Engineer: A loop arginine, one of an adjacent pair, marks the site on our target, bacterial Heat shock protein C. The binder is a 93-residue minibinder.

Target sequence: MTKPYFHPIVIGEEHFDLSHLEPFSFDIESKLAKRMLTVHVTFSNHCFSRRYKPERHPEGEPILDADTPRPRTFCRTRYRLSKQLPELILGLNHPKCKVTQTAARRNWAYSIKIEDPAGPYYVFFEISRAVQPGRQKQDLNLVVESAYHDDPGEPDPILLGDMAFLILCGKTYLRQPVATKR

Starting binder: MRRKLTEEEREFFDRFKDALERLNDEDYDKDLSKEEVREKRRAIIEELRKDFPNLKIIEEDDDEHFSVRVRHKDDPDPKSGITFSQMKRLAEQ

Predicted starting complex, target first:
Amino acid sequence: MTKPYFHPIVIGEEHFDLSHLEPFSFDIESKLAKRMLTVHVTFSNHCFSRRYKPERHPEGEPILDADTPRPRTFCRTRYRLSKQLPELILGLNHPKCKVTQTAARRNWAYSIKIEDPAGPYYVFFEISRAVQPGRQKQDLNLVVESAYHDDPGEPDPILLGDMAFLILCGKTYLRQPVATKR
Amino acid sequence: MRRKLTEEEREFFDRFKDALERLNDEDYDKDLSKEEVREKRRAIIEELRKDFPNLKIIEEDDDEHFSVRVRHKDDPDPKSGITFSQMKRLAEQ
């Protein structure tokens, strides 16, 4: 009897499995830290939901987190696009892969071009050193805070400078400043 | 053809970008809550409002989105303005 990290979403007769967003770990080689680092990945429900807006809430869509100050609406487009997230996150493990600093602390963006909807698909993640490495197998925690396509009605993200993901991992583990190129 | 940043918009962009970079770097190893970070962003915006009285700074700051656009006070369209991304593109040409 295994509890899923995210329970499936059911809308009428449609079932939306979320097993692709189960947490996982992967290893990277950090030359800066001079060791292998284990990265543990978790996903926020923002990867398949958007902000609830009662004036624009589509009929029949479930409201997630309804008893909080900021409820969420299941988003079919975000859900469909989220299927590629595990592969995208694993793909960060490459010396030429760059991520872009956002206006939030420990928060970074990666994007790819998609065809439907056409344009960038943004993935926003936070990365931090694991608090108790000796009690946990991972050295770093990576949380995918949100992922969504660039919609003309959505605000533009504030993107600052770039850094190689593997360098970011090393600096995060060593608790070094993450100043980016300007 | 292409719009250029005014001198005021360029100064605002440089100041805002620098402030955000400092926010990201200062006390990096200190755990701050999302609310503490939002408070720091609000403080940056309020300081810029004092220094740029001819610009209306419009912000959205929630769990997913932090965005900023500016418009001149004389612009009658409250939904107008140039976003940070647009300022960045113009500053880099």
């Amino acid at each position: 009897m295994t509890k899923p990290y995210f329970h499936p979403i059911v809308i009428g007769e449609e079932h939306f499995d979320l097993s692709h967003l189960e947490p996982f770990s992967f290893d990277i080689e950090s030359k800066l830290a001079k060791r292998m680092l284990t990265v543990h990945v978790t996903f926020s429900n923002h990867c398949f939901s958007r902000r609830y807006k009662p004036e624009r809430h589509p009929e029949g869509e479930p409201i997630l987190d309804a008893d909080t100050p900021r409820p969420r609406t299941f988003c079919r487009t975000r859900y469909r696009l989220s299927k590629q997230l595990p592969e995208l996150i694993l793909g960060l493990n490459h010396p030429k892969c760059k991520v872009t600093q956002t206006a939030a602390r420990r928060n970074w963006a990666y994007s790819i071009k998609i065809e439907d909807p056409a344009g960038p698909y943004y993935v926003f993640f936070e990365i931090s050193r694991a608090v108790q490495p000796g009690r946990q197998k991972q050295d770093l925690n990576l949380v995918v805070e949100s992922a969504y396509h660039d919609d003309p009605g959505e605000p533009d993200p504030i993107l600052l400078g770039d850094m190689a993901f593997l360098i970011l991992c090393g600096k995060t583990y060593l608790r070094q400043p993450v100043a980016t190129k300007r | 053809m292409r719009r250029k940043l005014t001198e005021e918009e360029r100064e605002f962009f440089d100041r805002f970008k620098d402030a955000l970079e400092r926010l990201n770097d200062e006390d990096y190893d200190k755990d701050l809550s999302k609310e503490e970070v939002r408070e720091k962003r609000r403080a940056i915006i309020e300081e810029l409002r004092k220094d740029f009285p001819n610009l209306k700074i419009i912000e959205e700051d929630d769990d997913e989105h932090f965005s900023v656009r500016v418009r001149h006070k004389d612009d009658p369209d409250p939904k107008s303005g140039i976003t940070f991304s647009q300022m960045k593109r113009l500053a880099e040409q």

What kind of evidence do we have?

Analyst: Every structure and outcome here is computed, with nothing measured. In the starting model, the binder's first helix lies along the target's Arg105 and Arg106, while its nonpolar side chains gather around the target's Ala103, Ile158 and Leu160.

Engineer: Is the binder's Phe66Thr mutant predicted to bind better than the start, worse, or the same?

Analyst: Better. Phe66, on the binder's second strand, rests against the target's Ala103 and Ile158. Threonine gives up that packing, but its backbone hydrogen bonds to the backbone of Ile158. A smaller side chain that suits strands may let the chains approach more closely. Elsewhere, the binder's Asn24 gains a hydrogen bond to the target's Gln101. This mutation is carried forward.

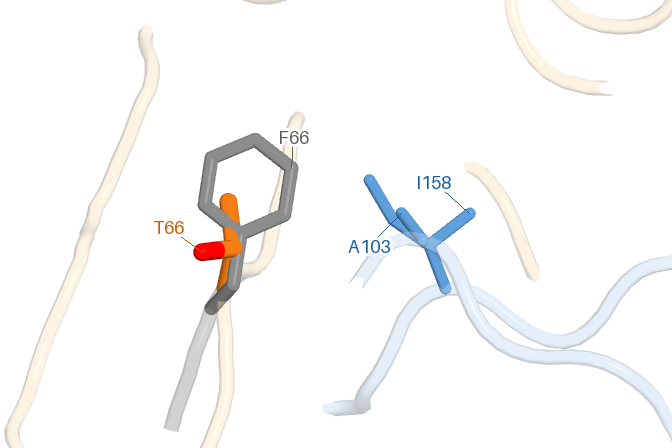
Phe66Thr beside the target's Ala103 and Ile158, with the old side chain gray, the new one orange and target residues blue. Only one of the repeated predictions is pictured each time, with dashes for its possible hydrogen bonds; some don't hold up in repeat predictions, and the text doesn't count them.

Engineer: Tell me plainly whether Glu64Asp helps or harms predicted binding.

Analyst: It harms it. In the loop between the binder's strands, Glu64 forms salt bridges with the target's Arg72 and Arg78 and a hydrogen bond with its His46. The shorter aspartate keeps all of these, merely shifting some packing from His46 to the target's Ser146, so the contacts don't explain the decline. Glutamate stays.

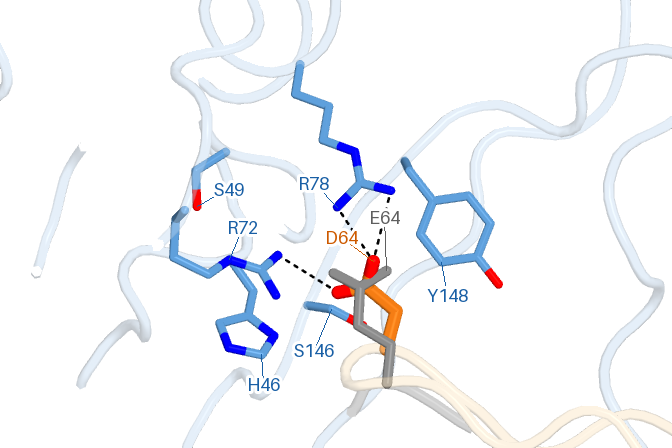
Glu64Asp with the target's His46, Arg72, Arg78, Ser146 and Tyr148.

Engineer: Is Asp27Asn expected to increase affinity?

Analyst: Yes, an increase is expected. Asp27, in the first helix, pairs with the target's Arg105 and Arg106, whereas the neutral asparagine makes no lasting contact. Meanwhile the binder's Tyr28 settles against the target's Trp108, and its His65 against the target's Tyr148. Those gains may outweigh the lost salt bridges, which are often worth little when exposed to water. Asn27 joins Thr66 in the best design so far.

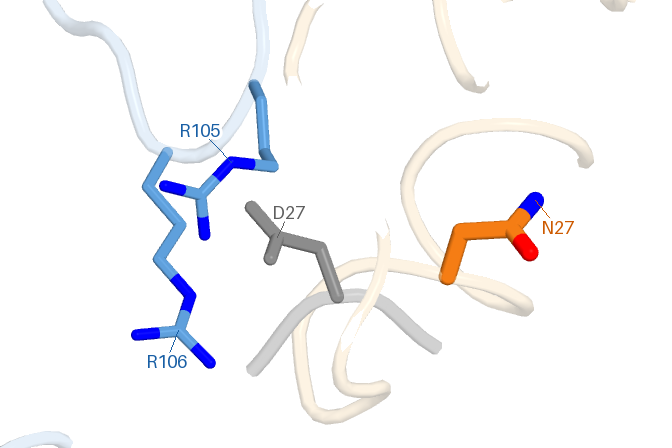
Asp27Asn near the target's Arg105 and Arg106.

Engineer: Does Asp29Ile make this a weaker binder in the predictions?

Analyst: Yes, much weaker. Asp29, also in the first helix, only grazes the target's Arg106, Gln176 and Pro177, and isoleucine similarly skims its Arg175 and Pro177. Such faint contacts explain little. However, the packing that the binder's Tyr28 and His65 have just gained disappears, so the cost may be indirect. The mutation is dropped.

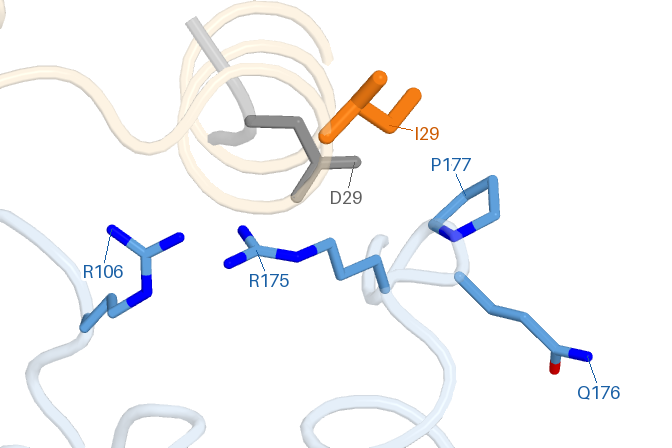
Asp29Ile with the target's Arg106, Arg175, Gln176 and Pro177.

Engineer: Evaluate Asp63Leu: a better predicted binder, a worse one, or equivalent?

Analyst: A far worse one. Asp63, in the loop between the strands, makes a salt bridge with the target's Arg72. Leucine can only lean against the target's Arg70, and the binder's neighbouring Glu64 loses its bridge to the target's Arg78. This arginine-rich patch seems to favor negative charge over a greasy side chain, so aspartate remains.

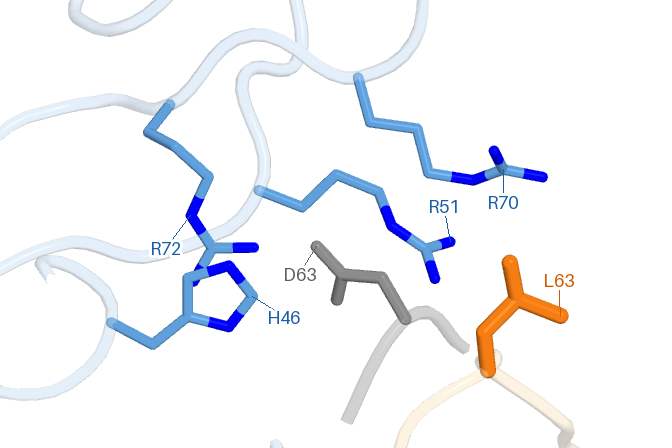
Asp63Leu among the target's His46, Arg51, Arg70 and Arg72.

Engineer: How does Thr83Ser compare with the best design so far: better, worse, or the same?

Analyst: About the same, by prediction. Thr83, in the loop before the binder's third helix, touches the target's Asp156 and hydrogen bonds to it. Serine does likewise with its own hydroxyl, suggesting that threonine's methyl group adds little. With nothing gained, threonine stays.

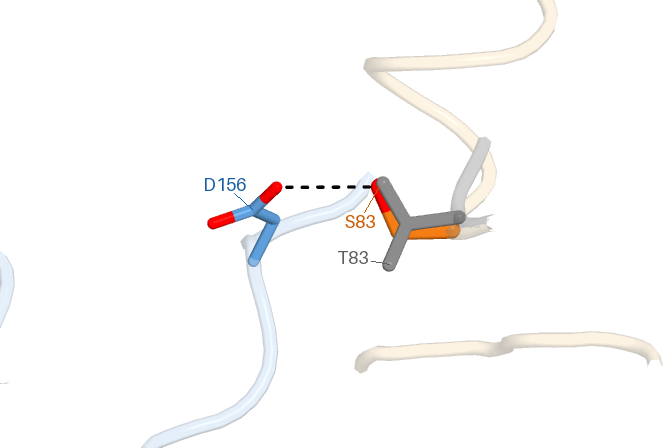
Thr83Ser beside the target's Asp156.

Engineer: Does His65Gly+Ser85Glu help or harm modelled binding?

Analyst: It harms it severely, and the mutant cannot be placed on the target with any confidence. Beforehand, His65 on the second strand lies against the target's Tyr148 and Pro157, hydrogen bonding to Tyr148 and the backbone of the target's Pro155. Ser85, in the third helix, hydrogen bonds to the target's Asp156. Glycine removes a side chain and may loosen the strand, while glutamate could repel Asp156. Either or both could be responsible, and neither is kept.

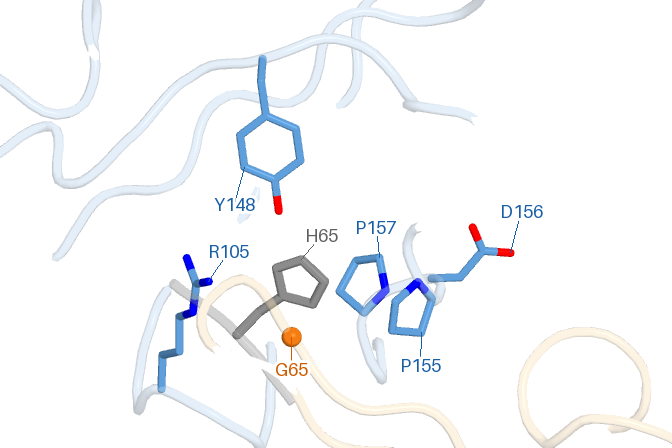
The His65Gly mutation with the target's Tyr148, Pro155, Asp156 and Pro157.

Engineer: Should we expect higher affinity from Tyr28Ser?

Analyst: No, a decrease is expected. From the first helix, Tyr28 nestles among the target's Arg106, Trp108 and Val178, and hydrogen bonds to Trp108. Serine loses those contacts and touches only the target's Pro177. It retains a hydroxyl but presumably lacks the reach and broad aromatic face to fill this space. Tyrosine is retained.

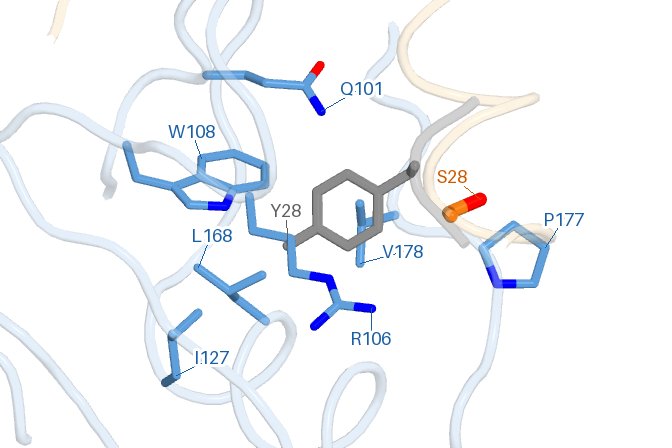
Tyr28Ser with the target's Arg106, Trp108, Pro177 and Val178.

Engineer: I wonder whether Phe16Leu+Asp62Trp makes the binder weaker.

Analyst: Not weaker; it is predicted to be stronger. Phe16 in the first helix touches the target's Ile158, a contact that leucine doesn't maintain. On the first strand, Asp62 has no persistent partner by now, whereas tryptophan spreads across the target's Gly153, Glu154 and Pro155. Flat rings suit glycine and proline surfaces, which makes that a plausible source of the gain, although neither mutation is assessed alone. The binder's Asp31 also gains salt bridges with the target's Arg105 and Arg106. Both mutations enter the best design so far.

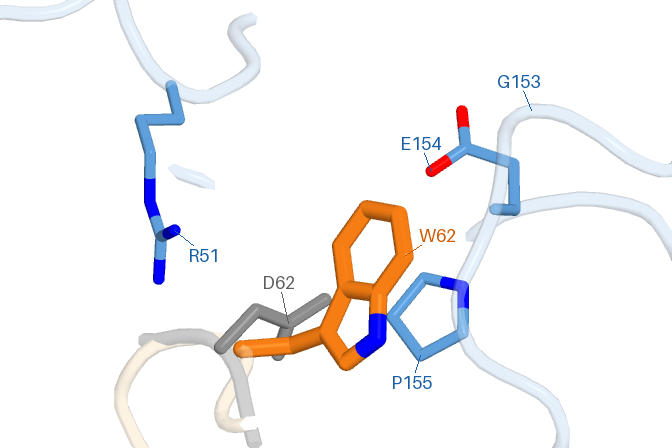
The Asp62Trp mutation with the target's Arg51, Gly153, Glu154 and Pro155.

Engineer: Your verdict on Lys88Ile: better, worse, or equivalent?

Analyst: A much worse binder, as modelled. Lys88, in the third helix, only brushes the target's Leu159 and Leu160. With isoleucine the binder shifts position, and the new side chain meets the target's Phe24. The binder's Leu20 leaves the target's Ala103, and its Glu64 and His65 leave the target's Glu145. A nonpolar residue at this edge may encourage a poorer arrangement overall, so lysine stays.

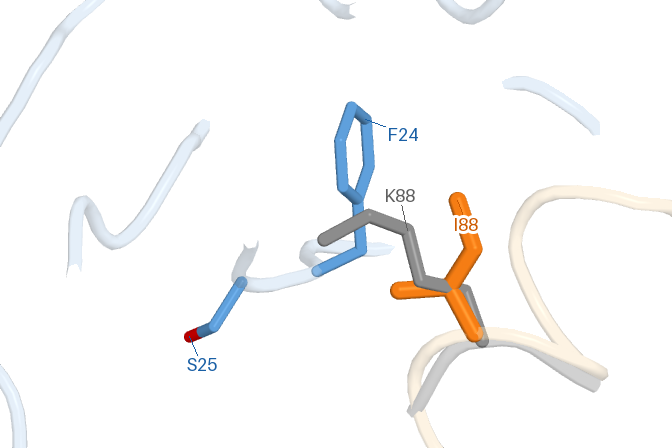
Lys88Ile near the target's Phe24 and Ser25, with the old binder laid onto the new pose.

Engineer: Is Asp63Thr predicted to be better than the best design so far, worse, or the same?

Analyst: Far worse. In this design, the loop residue Asp63 bridges to the target's Arg51, Arg70 and Arg72 while touching its His46. Threonine keeps only the histidine contact. Since both leucine and a small polar residue fare badly here, the negative charge is probably what counts. Aspartate keeps its place.

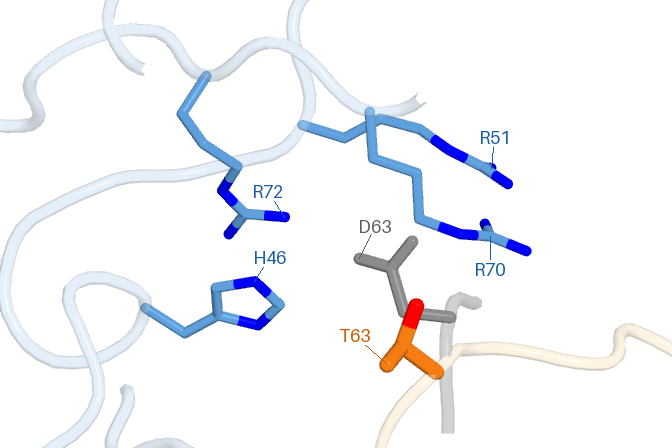
Asp63Thr with the target's His46, Arg51, Arg70 and Arg72.

Engineer: Plainly, does Leu20Thr+Glu21Ile help or harm?

Analyst: It harms predicted binding greatly. Both positions are in the first helix. Leu20 fits against the target's Ala103, Ile158 and Leu160, and threonine no longer reaches Ile158. Glu21 lies along the target's Leu160 and Arg182, and isoleucine preserves that packing but loses the salt bridge to Arg182. Both new residues also branch close to the backbone, which helices tend to dislike. The blame can't be divided between them, and both are discarded.

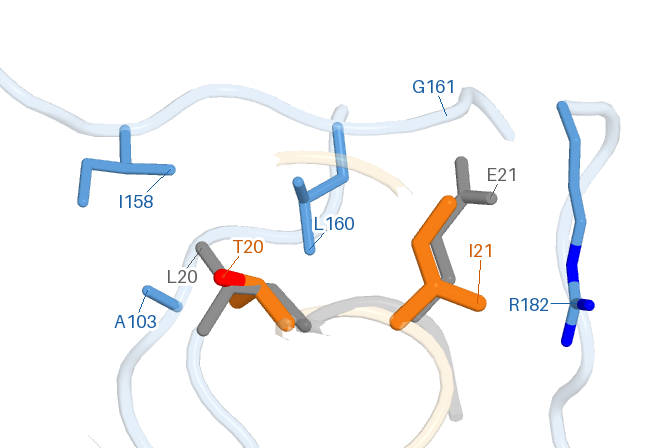
Leu20Thr+Glu21Ile with the target's Ala103, Ile158, Leu160 and Arg182.

Engineer: Is an increase in affinity expected from Phe84Ser?

Analyst: No, affinity is expected to fall. Phe84, in the third helix, presses against the target's Ile158. Serine still touches it and adds hydrogen bonds to the target's Asp156 and the backbone of its Pro157. However, the binder's Ser85 loses its own bond to that backbone, and its Leu20 comes off the target's Ala103. The new polar contacts apparently don't repay the loss of nonpolar bulk, so phenylalanine remains.

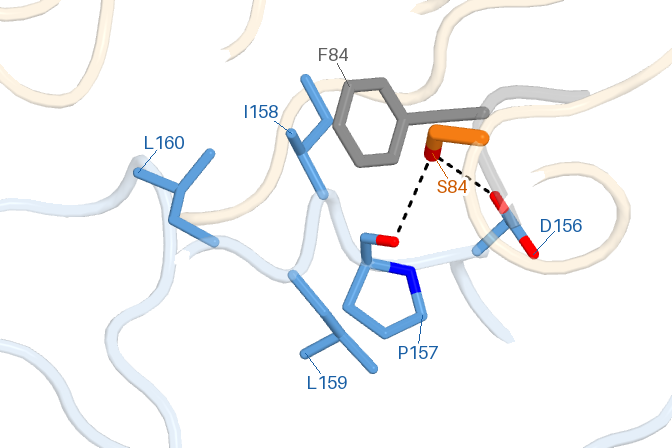
Phe84Ser beside the target's Asp156, Pro157, Ile158 and Leu160.

Engineer: Might Asp31Asn make it a weaker binder?

Analyst: Yes, the prediction is far weaker. Asp31, in the loop after the first helix, makes salt bridges with the target's Arg105 and Arg106. Asparagine has nearly the same shape but manages only a hydrogen bond to Arg105, which points to charge as the missing ingredient. The same swap is favorable at binder position 27, so an acid's value near these arginines seems to depend on its exact placement. Asp31 stays.

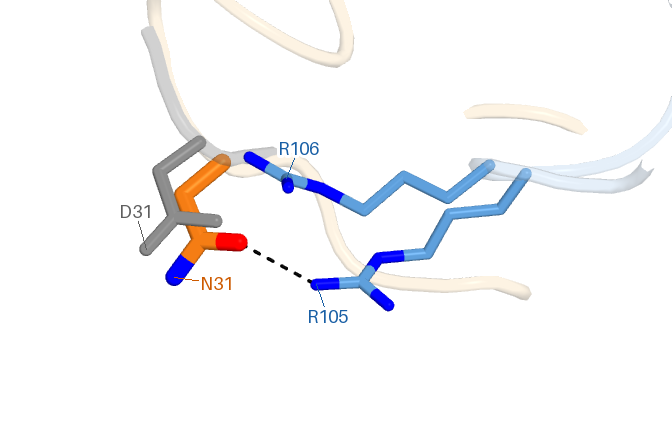
Asp31Asn with the target's Arg105 and Arg106.

Engineer: Evaluate Asn24Arg: better, worse, or equivalent in the model?

Analyst: Much worse. Asn24, in the first helix, hydrogen bonds to the target's Gln101 and the backbone of its Thr102. Arginine keeps Gln101 and reaches the target's Ala179, but gives up the backbone bond. Nearby, the binder's Glu21 and Asp25 lose contacts with the target's Arg182. A long, positive side chain may disrupt this snug region, so asparagine is kept.

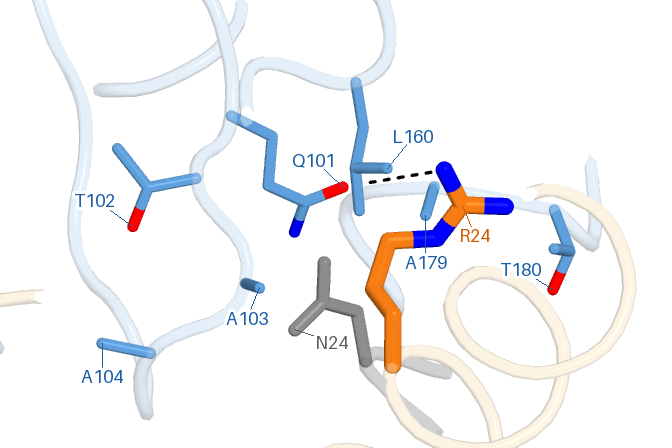
Asn24Arg with the target's Gln101, Thr102 and Ala179.

Engineer: And Glu64Asp in the best design so far: is it predicted to be better, worse, or the same?

Analyst: Worse again. Here the loop residue Glu64 lies against the target's Glu145, close to the like charge of its Glu126. Aspartate instead meets the target's His46, Ser146 and Tyr148 and bridges to its Arg78. That looks attractive locally, but the binder's His65 loses its hydrogen bond to Glu145, and its Ser67 loses one to the backbone of the target's Asp156. The shorter side chain may seat the loop less well, though the contacts give no common explanation for both results. Glutamate remains.

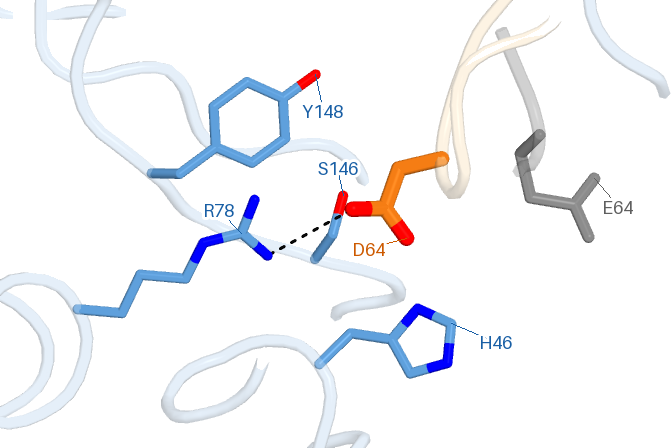
Glu64Asp with the target's His46, Arg78, Ser146 and Tyr148, with the old binder laid onto the new pose.

Engineer: Which design comes out best overall?

Analyst: The one carrying Phe16Leu+Asp27Asn+Asp62Trp+Phe66Thr. It is predicted to bind far better than the start, with a confidently modelled interface.

Final binder: MRRKLTEEEREFFDRLKDALERLNDENYDKDLSKEEVREKRRAIIEELRKDFPNLKIIEEDWDEHTSVRVRHKDDPDPKSGITFSQMKRLAEQ

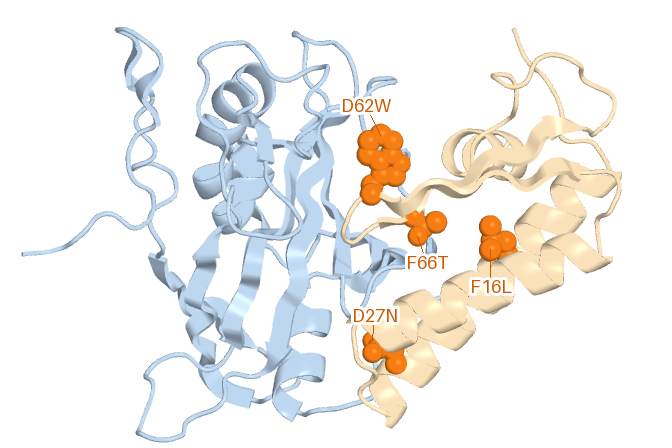
The whole final complex, with the target pale blue, the binder pale orange and side chains that differ from the start as orange spheres.

Engineer: So what does this target want from a binder?

Analyst: The predictions favor well-placed acids: the binder's Asp63 facing the target's Arg51, Arg70 and Arg72, and its Asp31 facing Arg105 and Arg106. They favor aromatic bulk at binder position 28, beside the target's Trp108 and Val178, and at 84, against its Ile158. A compact amide suits position 24, neutral asparagine suits 27, and threonine outdoes phenylalanine at 66. At 83, either threonine or serine serves the target's Asp156.

The binder's Leu20, Glu21, Trp62, His65 and Ser85 also look worth keeping, though that evidence comes from paired mutations. The predictions argue against neutralizing positions 31 or 63, shrinking 28 or 84 to serine, shortening Glu64, and putting arginine at 24. They also disfavor isoleucine at 29 or 88, even though the original residues there scarcely reach the target.